Minibinder on an acyl carrier protein: what each edit does at the interface

The difficulty with this site is that it is greasy and acidic at once. The target is an acyl carrier protein from Lachnospiraceae, one of the small proteins that carry growing acyl chains during fatty acid synthesis. The surface in question has leucine, isoleucine, valine, proline and phenylalanine side chains in among many glutamates and aspartates. A binder has to cover the nonpolar part snugly while giving the acids a suitable partner, or at least not adding more negative charge beside them. All structures here are model-generated and all binding effects are predicted by scoring them; nothing has been measured.

Target sequence: MILDDIKEIINETFKINKEIIEMGTPLYNGGLNLNSIQLLELTVSIEEYYEKEFNPDDLTEENFSNVEKLCQLIEEKLL
Starting binder sequence: NAKELYKTLKAMLRILRELYAIVAEAEGDDDDDDDDSEEILEAIEELEEELDPLVKTIFKEQSEDDQ

Predicted structure:
Amino acid sequence: MILDDIKEIINETFKINKEIIEMGTPLYNGGLNLNSIQLLELTVSIEEYYEKEFNPDDLTEENFSNVEKLCQLIEEKLL
Amino acid sequence: NAKELYKTLKAMLRILRELYAIVAEAEGDDDDDDDDSEEILEAIEELEEELDPLVKTIFKEQSEDDQ
């Protein structure tokens, strides 16, 4: 499950409790409140986890707005 | 272009992660070496200041404005 993978990655990268991470949880401007550098850290951690690289054209504010959008991006573009 | 920028930003992030690890190790066991930690913290701040607008460029949009 991609959601379970994302929860693990966020927990290991940022020490954030997996229990507060849900599909609707915002990554920035609320929710996890990640800043721009932390969003890049998350991106790199995801790439290392799946051993795949994102196309930077897909790294947009919309795709990283919440956990659900991030999971959709991974499923459609990364995997 | 965005692909070269992305590669550069990842390389800079790796450097930043190494600096954080050095500071975390100094604080984890002993926090008696303030001079070395201060220089590393200053380098971290400079890298973050340079990284922040560049990362925002990646996540906002790919369009380039004329100068």

The binder uses two helices. On the first, Tyr6 lies against the target's Leu40, Thr43, Glu47, Pro56 and Leu59 and hydrogen-bonds to Glu47, Lys10 forms salt bridges with the target's Glu47 and Glu53, and Leu13 covers Leu40, Glu41 and Val44. On the second, Asp52 hydrogen-bonds to the target's Ser36, Ile58 meets Leu59, and Phe59 sits against Leu39, Leu59 and Phe64. This is the first current lead, and each design below is compared with the lead of its moment.

For p.Tyr6Leu/p.Phe59Ile, the model expects binding to fall. Leu6 still reaches the target's Leu40, Pro56 and Leu59 but loses Thr43 and Glu47, along with the hydrogen bond. Ile59 gives up Leu39, Leu59 and Phe64 and touches Thr60 and Glu61 instead. Smaller aliphatic side chains probably cover this surface less well than the two aromatics, though the design can't say which edit matters more. The lead is unchanged.

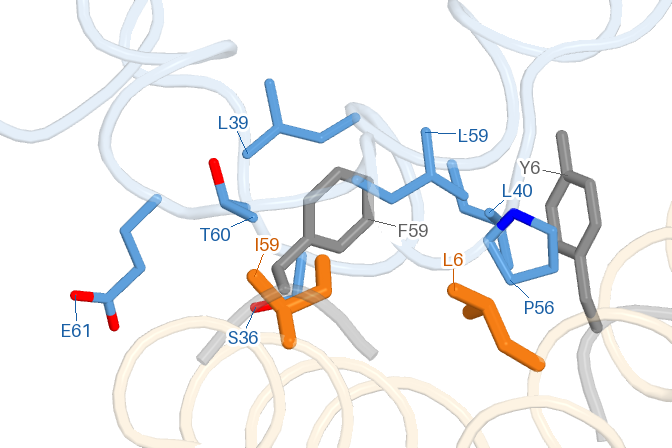
Close-up of p.Tyr6Leu/p.Phe59Ile, with the old side chains in gray, the new ones in orange and target residues including Leu40, Pro56, Leu59 and Glu61 in blue. Each close-up shows one of several predicted models, with close polar atoms joined by dashes; the discussion ignores those that don't recur across predictions.

Relative to the current lead, p.Tyr6Phe/p.Asp34Ser/p.Phe59Met is predicted to weaken the association with the target. Phe6 keeps the target's Pro56 and Leu59 but loses Leu40, Thr43 and Glu47, and it has no hydroxyl for the old hydrogen bond. Met59 keeps Leu59 and Phe64 but not Leu39. Residue 34 is in the loop and has no target contact before or after. The lost contacts fit the result, but the edits can't be separated. The lead stays.

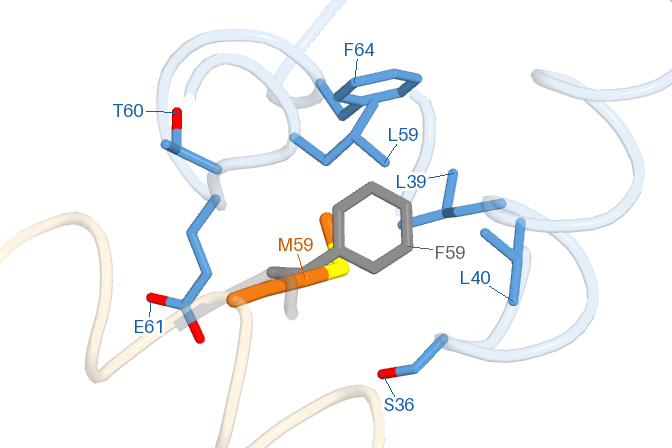
Close-up of p.Phe59Met, with target residues including Leu39, Leu59 and Phe64.

It seems that p.Arg14Leu/p.Arg17Asn/p.Gln62Gly, when placed in the current lead, is inconsequential for predicted binding. Arg14 and Arg17 each had a salt bridge with the target's Glu48; Leu14 now touches nothing and Asn17 only grazes Glu41. Gly62 has no side chain to replace Gln62's contact with Asp57, while the binder's Lys60 picks up Glu61. The model may simply place little value on those two salt bridges. The lead stays.

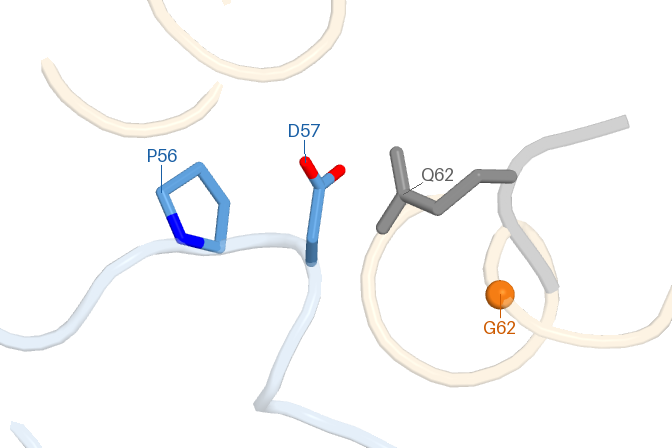
Close-up of p.Gln62Gly, with the target's Pro56 and Asp57.

Provided p.Tyr6Asn/p.Asp52Asn is present, the binder's hold on the target is predicted to loosen, and by a large margin. The model no longer settles on a reliable placement for the binder, so the new contacts can't be read. What is at stake is Tyr6's broad contact and Asp52's hydrogen bond to the target's Ser36. A small polar amide is a poor substitute for an aromatic ring on a nonpolar surface, which may be part of the reason, but the share of each edit is unknown. The lead stays.

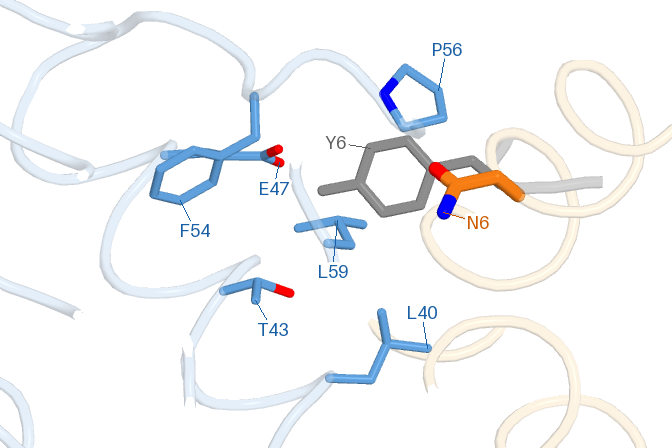
Close-up of p.Tyr6Asn, with target residues including Leu40, Thr43, Glu47 and Pro56.

For p.Tyr6Phe/p.Ile58Phe/p.Asp65Asn, the model expects binding to rise. Phe6 keeps the target's Thr43, Glu47, Pro56 and Leu59, losing Leu40 and the hydrogen bond to Glu47. Phe58 holds Leu59 and adds Pro56, where Ile58 had only Leu59. Residue 65 has no target contact either way. Elsewhere, Asp52 adds a backbone hydrogen bond to Ser36 and Lys10 loses its salt bridge with Glu53. The larger, aromatic side chain at 58 plausibly helps, but no single edit is isolated. This design becomes the current lead.

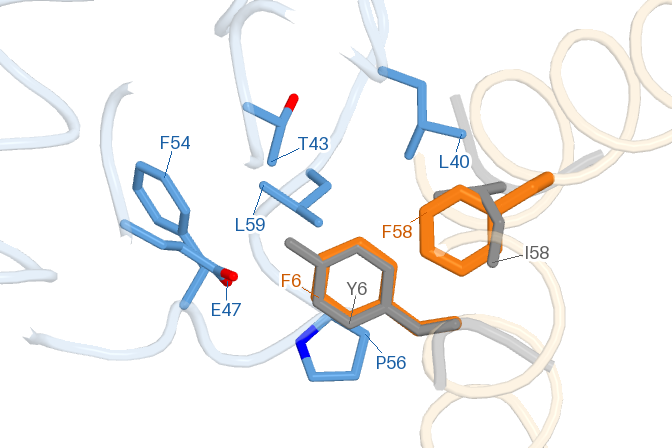
Close-up of p.Tyr6Phe/p.Ile58Phe, with target residues including Thr43, Glu47, Pro56 and Leu59.

Relative to the current lead, p.Asp52His/p.Phe58Met is not predicted to alter the association with the target. His52 loses both hydrogen bonds to the target's Ser36, one from the side chain and one from the backbone, and rests against Asn35 and Ile37. Met58 keeps Leu59 but lets go of Pro56. The binder's Leu16 gains Ile37. On contacts alone a loss would seem likelier, so they don't explain why the prediction holds level. The lead stays.

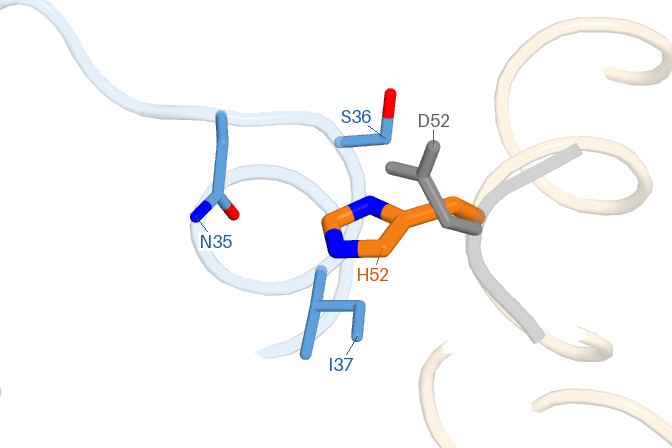
Close-up of p.Asp52His, with the target's Asn35, Ser36 and Ile37.

It seems that p.Phe58Tyr/p.Phe59Gln, when placed in the current lead, is strongly unfavorable to predicted binding. Again the model finds no placement it trusts, so there are no new contacts to compare. Before the edits, Phe58 covers the target's Pro56 and Leu59, and Phe59 covers Leu39, Leu59, Thr60 and Phe64. Both edits bring polar groups to a largely nonpolar area, a likely reason for the drop, though this design doesn't say which one does the damage. The lead stays.

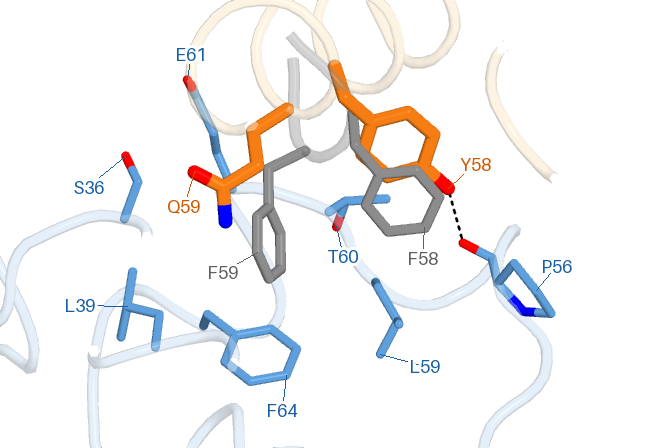
Close-up of p.Phe59Gln/p.Phe58Tyr, with target residues including Leu39, Pro56, Leu59 and Phe64.

Provided p.Ala2Met/p.Phe59Met/p.Asp66Asn is present, the binder's hold on the target is predicted to stay as it is. Met2 makes only marginal contact with the target's Pro56, which Ala2 already covers. Met59 keeps Phe64 and gains Glu61 but loses Leu39, Leu59 and Thr60. Asn66 hydrogen-bonds to the backbone of Asp57, where Asp66 made no contact. Gains at one position may offset losses at another, but the design can't show that. The lead stays.

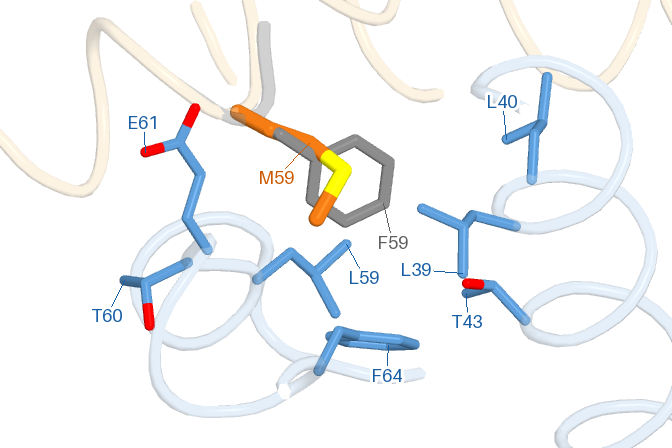
Close-up of p.Phe59Met, with target residues including Leu39, Leu59, Glu61 and Phe64.

For p.Arg17Leu/p.Asp66Asn, the model expects binding to rise. Leu17 gives up salt bridges with the target's Glu41 and Glu48 and only brushes Glu41. Asn66 hydrogen-bonds to the backbone of Asp57. Leu16 also gains Ile37, and Gln62 gains Pro56. Removing a negative charge next to the target's acids is a plausible benefit of Asn66, but the two edits arrive together and neither can claim the gain. This design becomes the current lead.

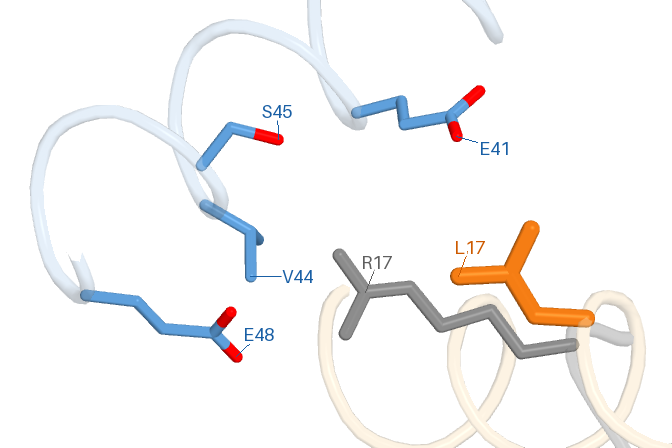
Close-up of p.Arg17Leu, with the target's Glu41, Val44, Ser45 and Glu48.

Relative to the current lead, p.Asn66Gln is predicted to strengthen the association with the target. This is a single edit, so the effect belongs to it. Gln66 keeps the hydrogen bond to the backbone of the target's Asp57 and also rests against Thr60. The same amide on a longer side chain probably accounts for the extra reach. This design becomes the current lead.

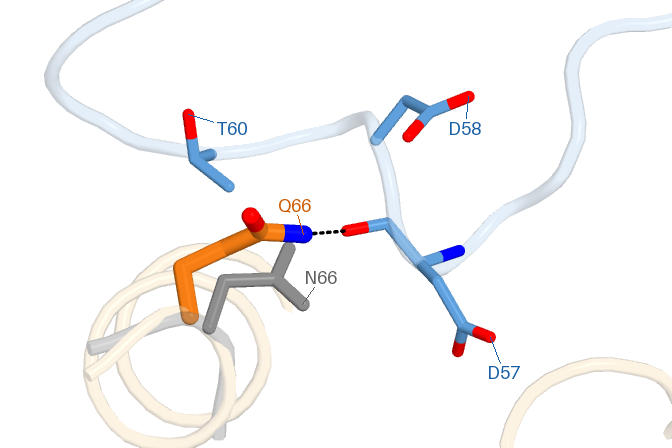
Close-up of p.Asn66Gln, with the target's Asp57, Asp58 and Thr60.

It seems that p.Leu13Arg/p.Lys56Ile, when placed in the current lead, is strongly unfavorable to predicted binding. Yet Arg13 still touches the target's Leu40, Glu41 and Val44 and even gains a salt bridge with Glu41, while Ile56 still meets Ser36. Elsewhere, Ala2 loses Pro56 and Asp52 loses Ile37. These contacts don't account for so large a drop. One possibility is that a charge beside Leu40 and Val44 costs more than the salt bridge returns. The lead stays.

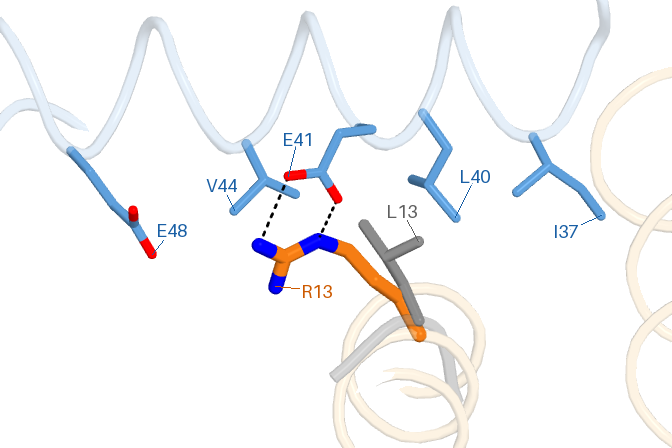
Close-up of p.Leu13Arg, with target residues including Leu40, Glu41 and Val44.

Provided p.Lys10Arg is present, the binder's hold on the target is predicted to loosen. Arg10 keeps the salt bridge with the target's Glu47 but loses Val44, which Lys10 also covers. Further away, Ala2 loses Pro56 and Phe59 loses Leu39, while Phe6 and Leu51 gain Leu40. Charge is the same in both, so the bulkier arginine head group may be what fits less well. The lead stays.

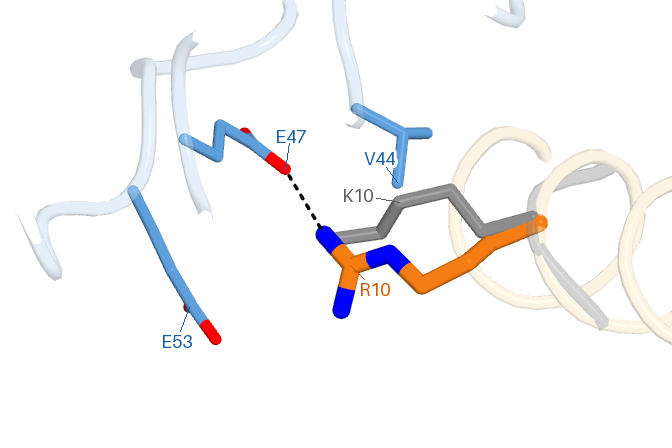
Close-up of p.Lys10Arg, with the target's Val44, Glu47 and Glu53.

For p.Leu13Val/p.Asp52Glu, the model expects binding to fall. Val13 touches the same target residues as Leu13, namely Leu40, Glu41 and Val44. Glu52 keeps Ile37 but loses both hydrogen bonds to Ser36. Lys10 and Arg14 gain salt bridges with Glu53 and Glu48, and the prediction still drops. Glutamate has aspartate's charge on a longer side chain, so length may matter at 52, but the smaller Val13 could contribute too. The lead stays.

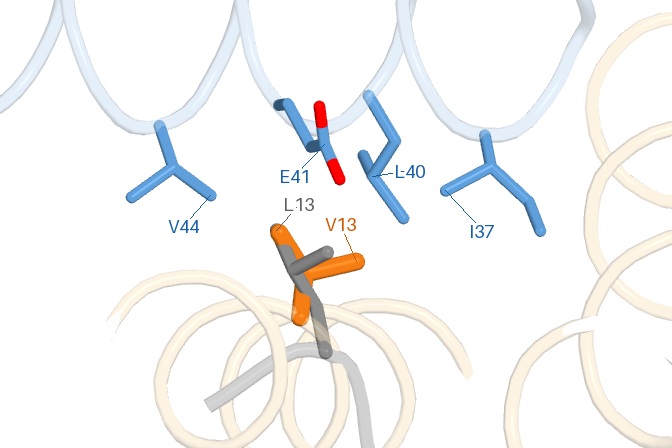
Close-up of p.Leu13Val, with the target's Ile37, Leu40, Glu41 and Val44.

Relative to the current lead, p.Phe58Tyr is predicted to weaken the association with the target severely. Tyr58 hydrogen-bonds to the backbone of the target's Pro56 and still covers Leu59, but no longer lies against Pro56 itself. The only chemical difference is one hydroxyl, so its polarity is probably unwelcome here despite the new hydrogen bond. It also shows that Tyr58 is enough by itself for a large predicted loss, without clearing Gln59 from the earlier pair. The lead stays.

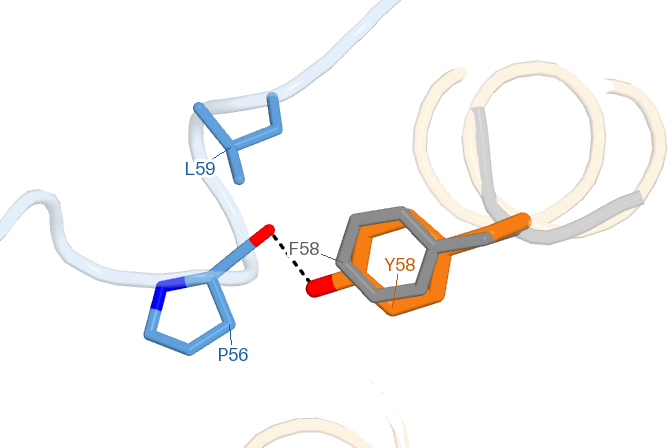
Close-up of p.Phe58Tyr, with the target's Pro56 and Leu59.

It seems that p.Arg14Met/p.Asp52Gln/p.Ser63His, when placed in the current lead, is strongly unfavorable to predicted binding. Met14 makes only faint contact with the target's Val44. Gln52 keeps Ile37 but loses both hydrogen bonds to Ser36. His63 loses the hydrogen bond that Ser63 makes to the backbone of Glu61. The lost hydrogen bonds are a reasonable suspect, shared between positions 52 and 63. The lead stays.

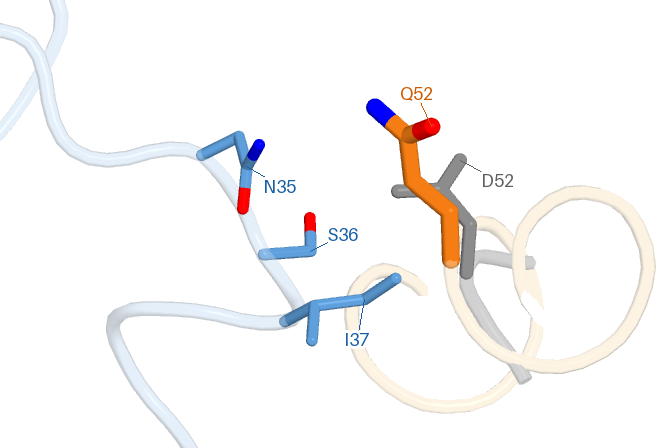
Close-up of p.Asp52Gln, with the target's Asn35, Ser36 and Ile37.

Provided p.Ala2Leu/p.Asp52Thr/p.Lys60Arg is present, the binder's hold on the target is predicted to loosen. Leu2 keeps the target's Pro56 and adds Asp57, and Arg60 makes fuller contact with Glu61 than Lys60 does. Thr52, however, has only weak contact with Ser36 and Ile37 and neither hydrogen bond. Losing aspartate's charge may outweigh the gains at the edges, although the edits aren't tested apart. The lead stays.

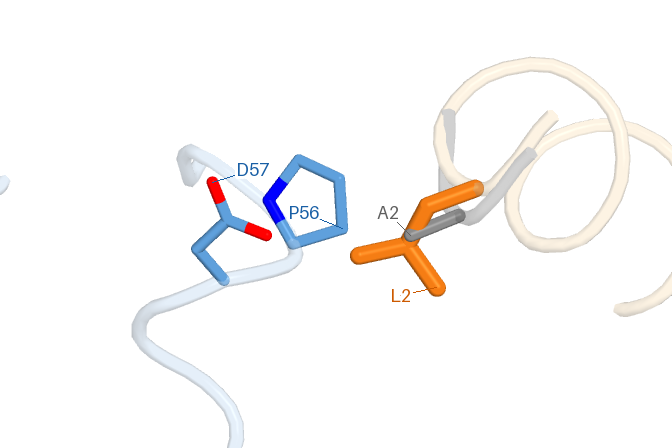
Close-up of p.Ala2Leu, with the target's Pro56 and Asp57.

For p.Arg14Met/p.Phe59Val, the model expects binding to fall. Met14 again adds little, a slight touch on the target's Val44. Val59 loses Leu39, Leu59 and Phe64, keeps Thr60 and gains Glu61. Valine is probably too small to cover what phenylalanine covers, and Ile59 shows the same loss of those three residues. The lead stays.

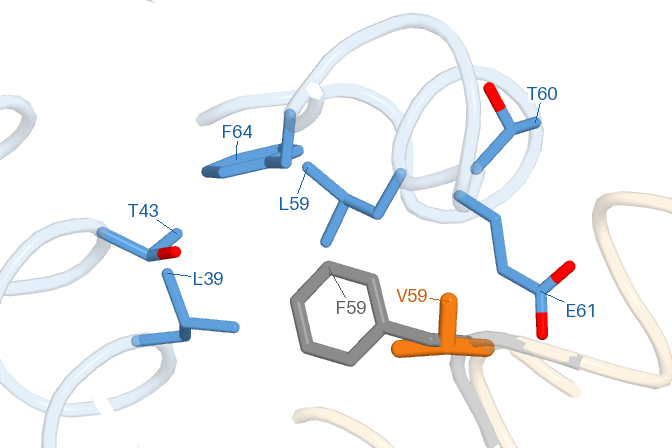
Close-up of p.Phe59Val, with target residues including Leu39, Leu59, Thr60 and Phe64.

Relative to the current lead, p.Phe59Leu is predicted to weaken the association with the target. Leu59 keeps the target's Leu59 and Phe64 but loses Leu39 and Thr60, while the binder's Leu51 gains Leu40. With only one edit, the drop belongs to position 59, and reduced side-chain size is the likely cause. The lead stays.

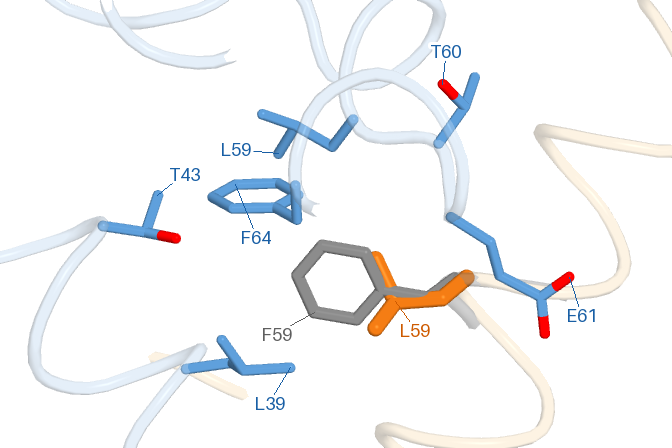
Close-up of p.Phe59Leu, with target residues including Leu39, Leu59, Thr60 and Phe64.

It seems that p.Phe59Met/p.Gln62Ala, when placed in the current lead, is favorable to predicted binding. Met59 keeps the target's Leu39 and Phe64 and gains Glu61, losing Leu59 and Thr60. Ala62 keeps Thr60 but drops Pro56 and Leu59. Leu51 gains Leu40, and Gln66 adds a hydrogen bond to Asp58. Methionine's long, flexible side chain may suit this surface better than the shorter aliphatics do, but the pair can't be split. This design becomes the current lead.

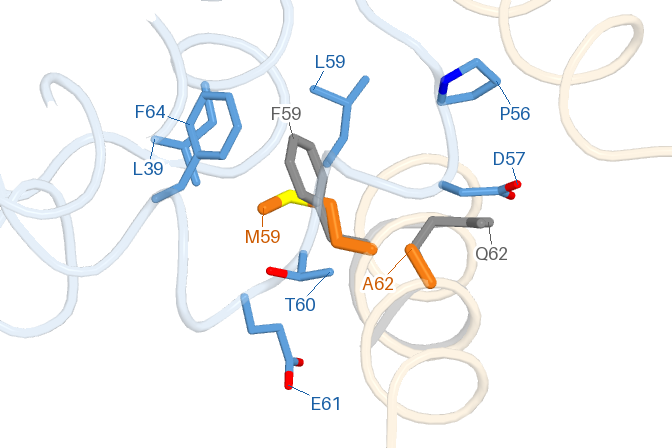
Close-up of p.Phe59Met/p.Gln62Ala, with target residues including Leu39, Pro56, Leu59 and Phe64.

That last design is the overall best, and its predicted binding is far better than the starting binder's. Against the start it carries p.Tyr6Phe/p.Arg17Leu/p.Ile58Phe/p.Phe59Met/p.Gln62Ala/p.Asp65Asn/p.Asp66Gln.

Final binder sequence: NAKELFKTLKAMLRILLELYAIVAEAEGDDDDDDDDSEEILEAIEELEEELDPLVKTFMKEASENQQ

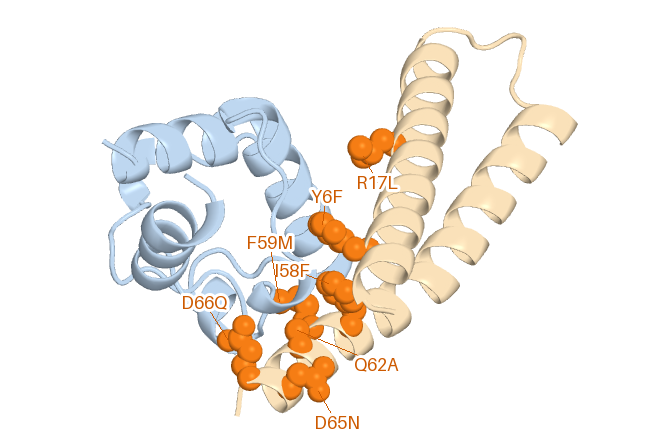
The whole final complex, with the target in pale blue, the binder in pale orange and the side chains that differ from the start as orange spheres.

So what does this target want from a binder? The predictions favor a nonpolar core with a few well-placed polar contacts around it. Position 6 favors a large aromatic: Phe6 is in the best design, while the designs with Leu6 or Asn6 fall, though Phe6 also appears in one that falls. Position 58 favors phenylalanine against the target's Pro56 and Leu59. Tyrosine there is clearly disfavored, and Met58 is tolerated alongside His52. Position 59 needs a long or large nonpolar side chain. Leu59 is worse by itself, Ile59 and Val59 are in designs that fall, and Met59 has a mixed history that depends on its companions. Leucine at 13 is the safe choice, since both designs that change it fall.

Among the polar positions, Lys10 is preferred to arginine for pairing with the target's Glu47. Asp52 is best kept for its hydrogen bonds to Ser36: asparagine, glutamate, glutamine and threonine all occur in designs that fall, and only histidine holds level, always with other edits present. Gln66 suits the backbone of Asp57 better than asparagine does.

What to avoid is extra polarity at 58, shortened side chains at 59, and faith in salt bridges for their own sake. Those made by Arg14 and Arg17 can go without a predicted penalty, and the new one from Arg13 doesn't rescue its design. Counting contacts isn't enough here; the predictions reward the right kind of side chain in the right place.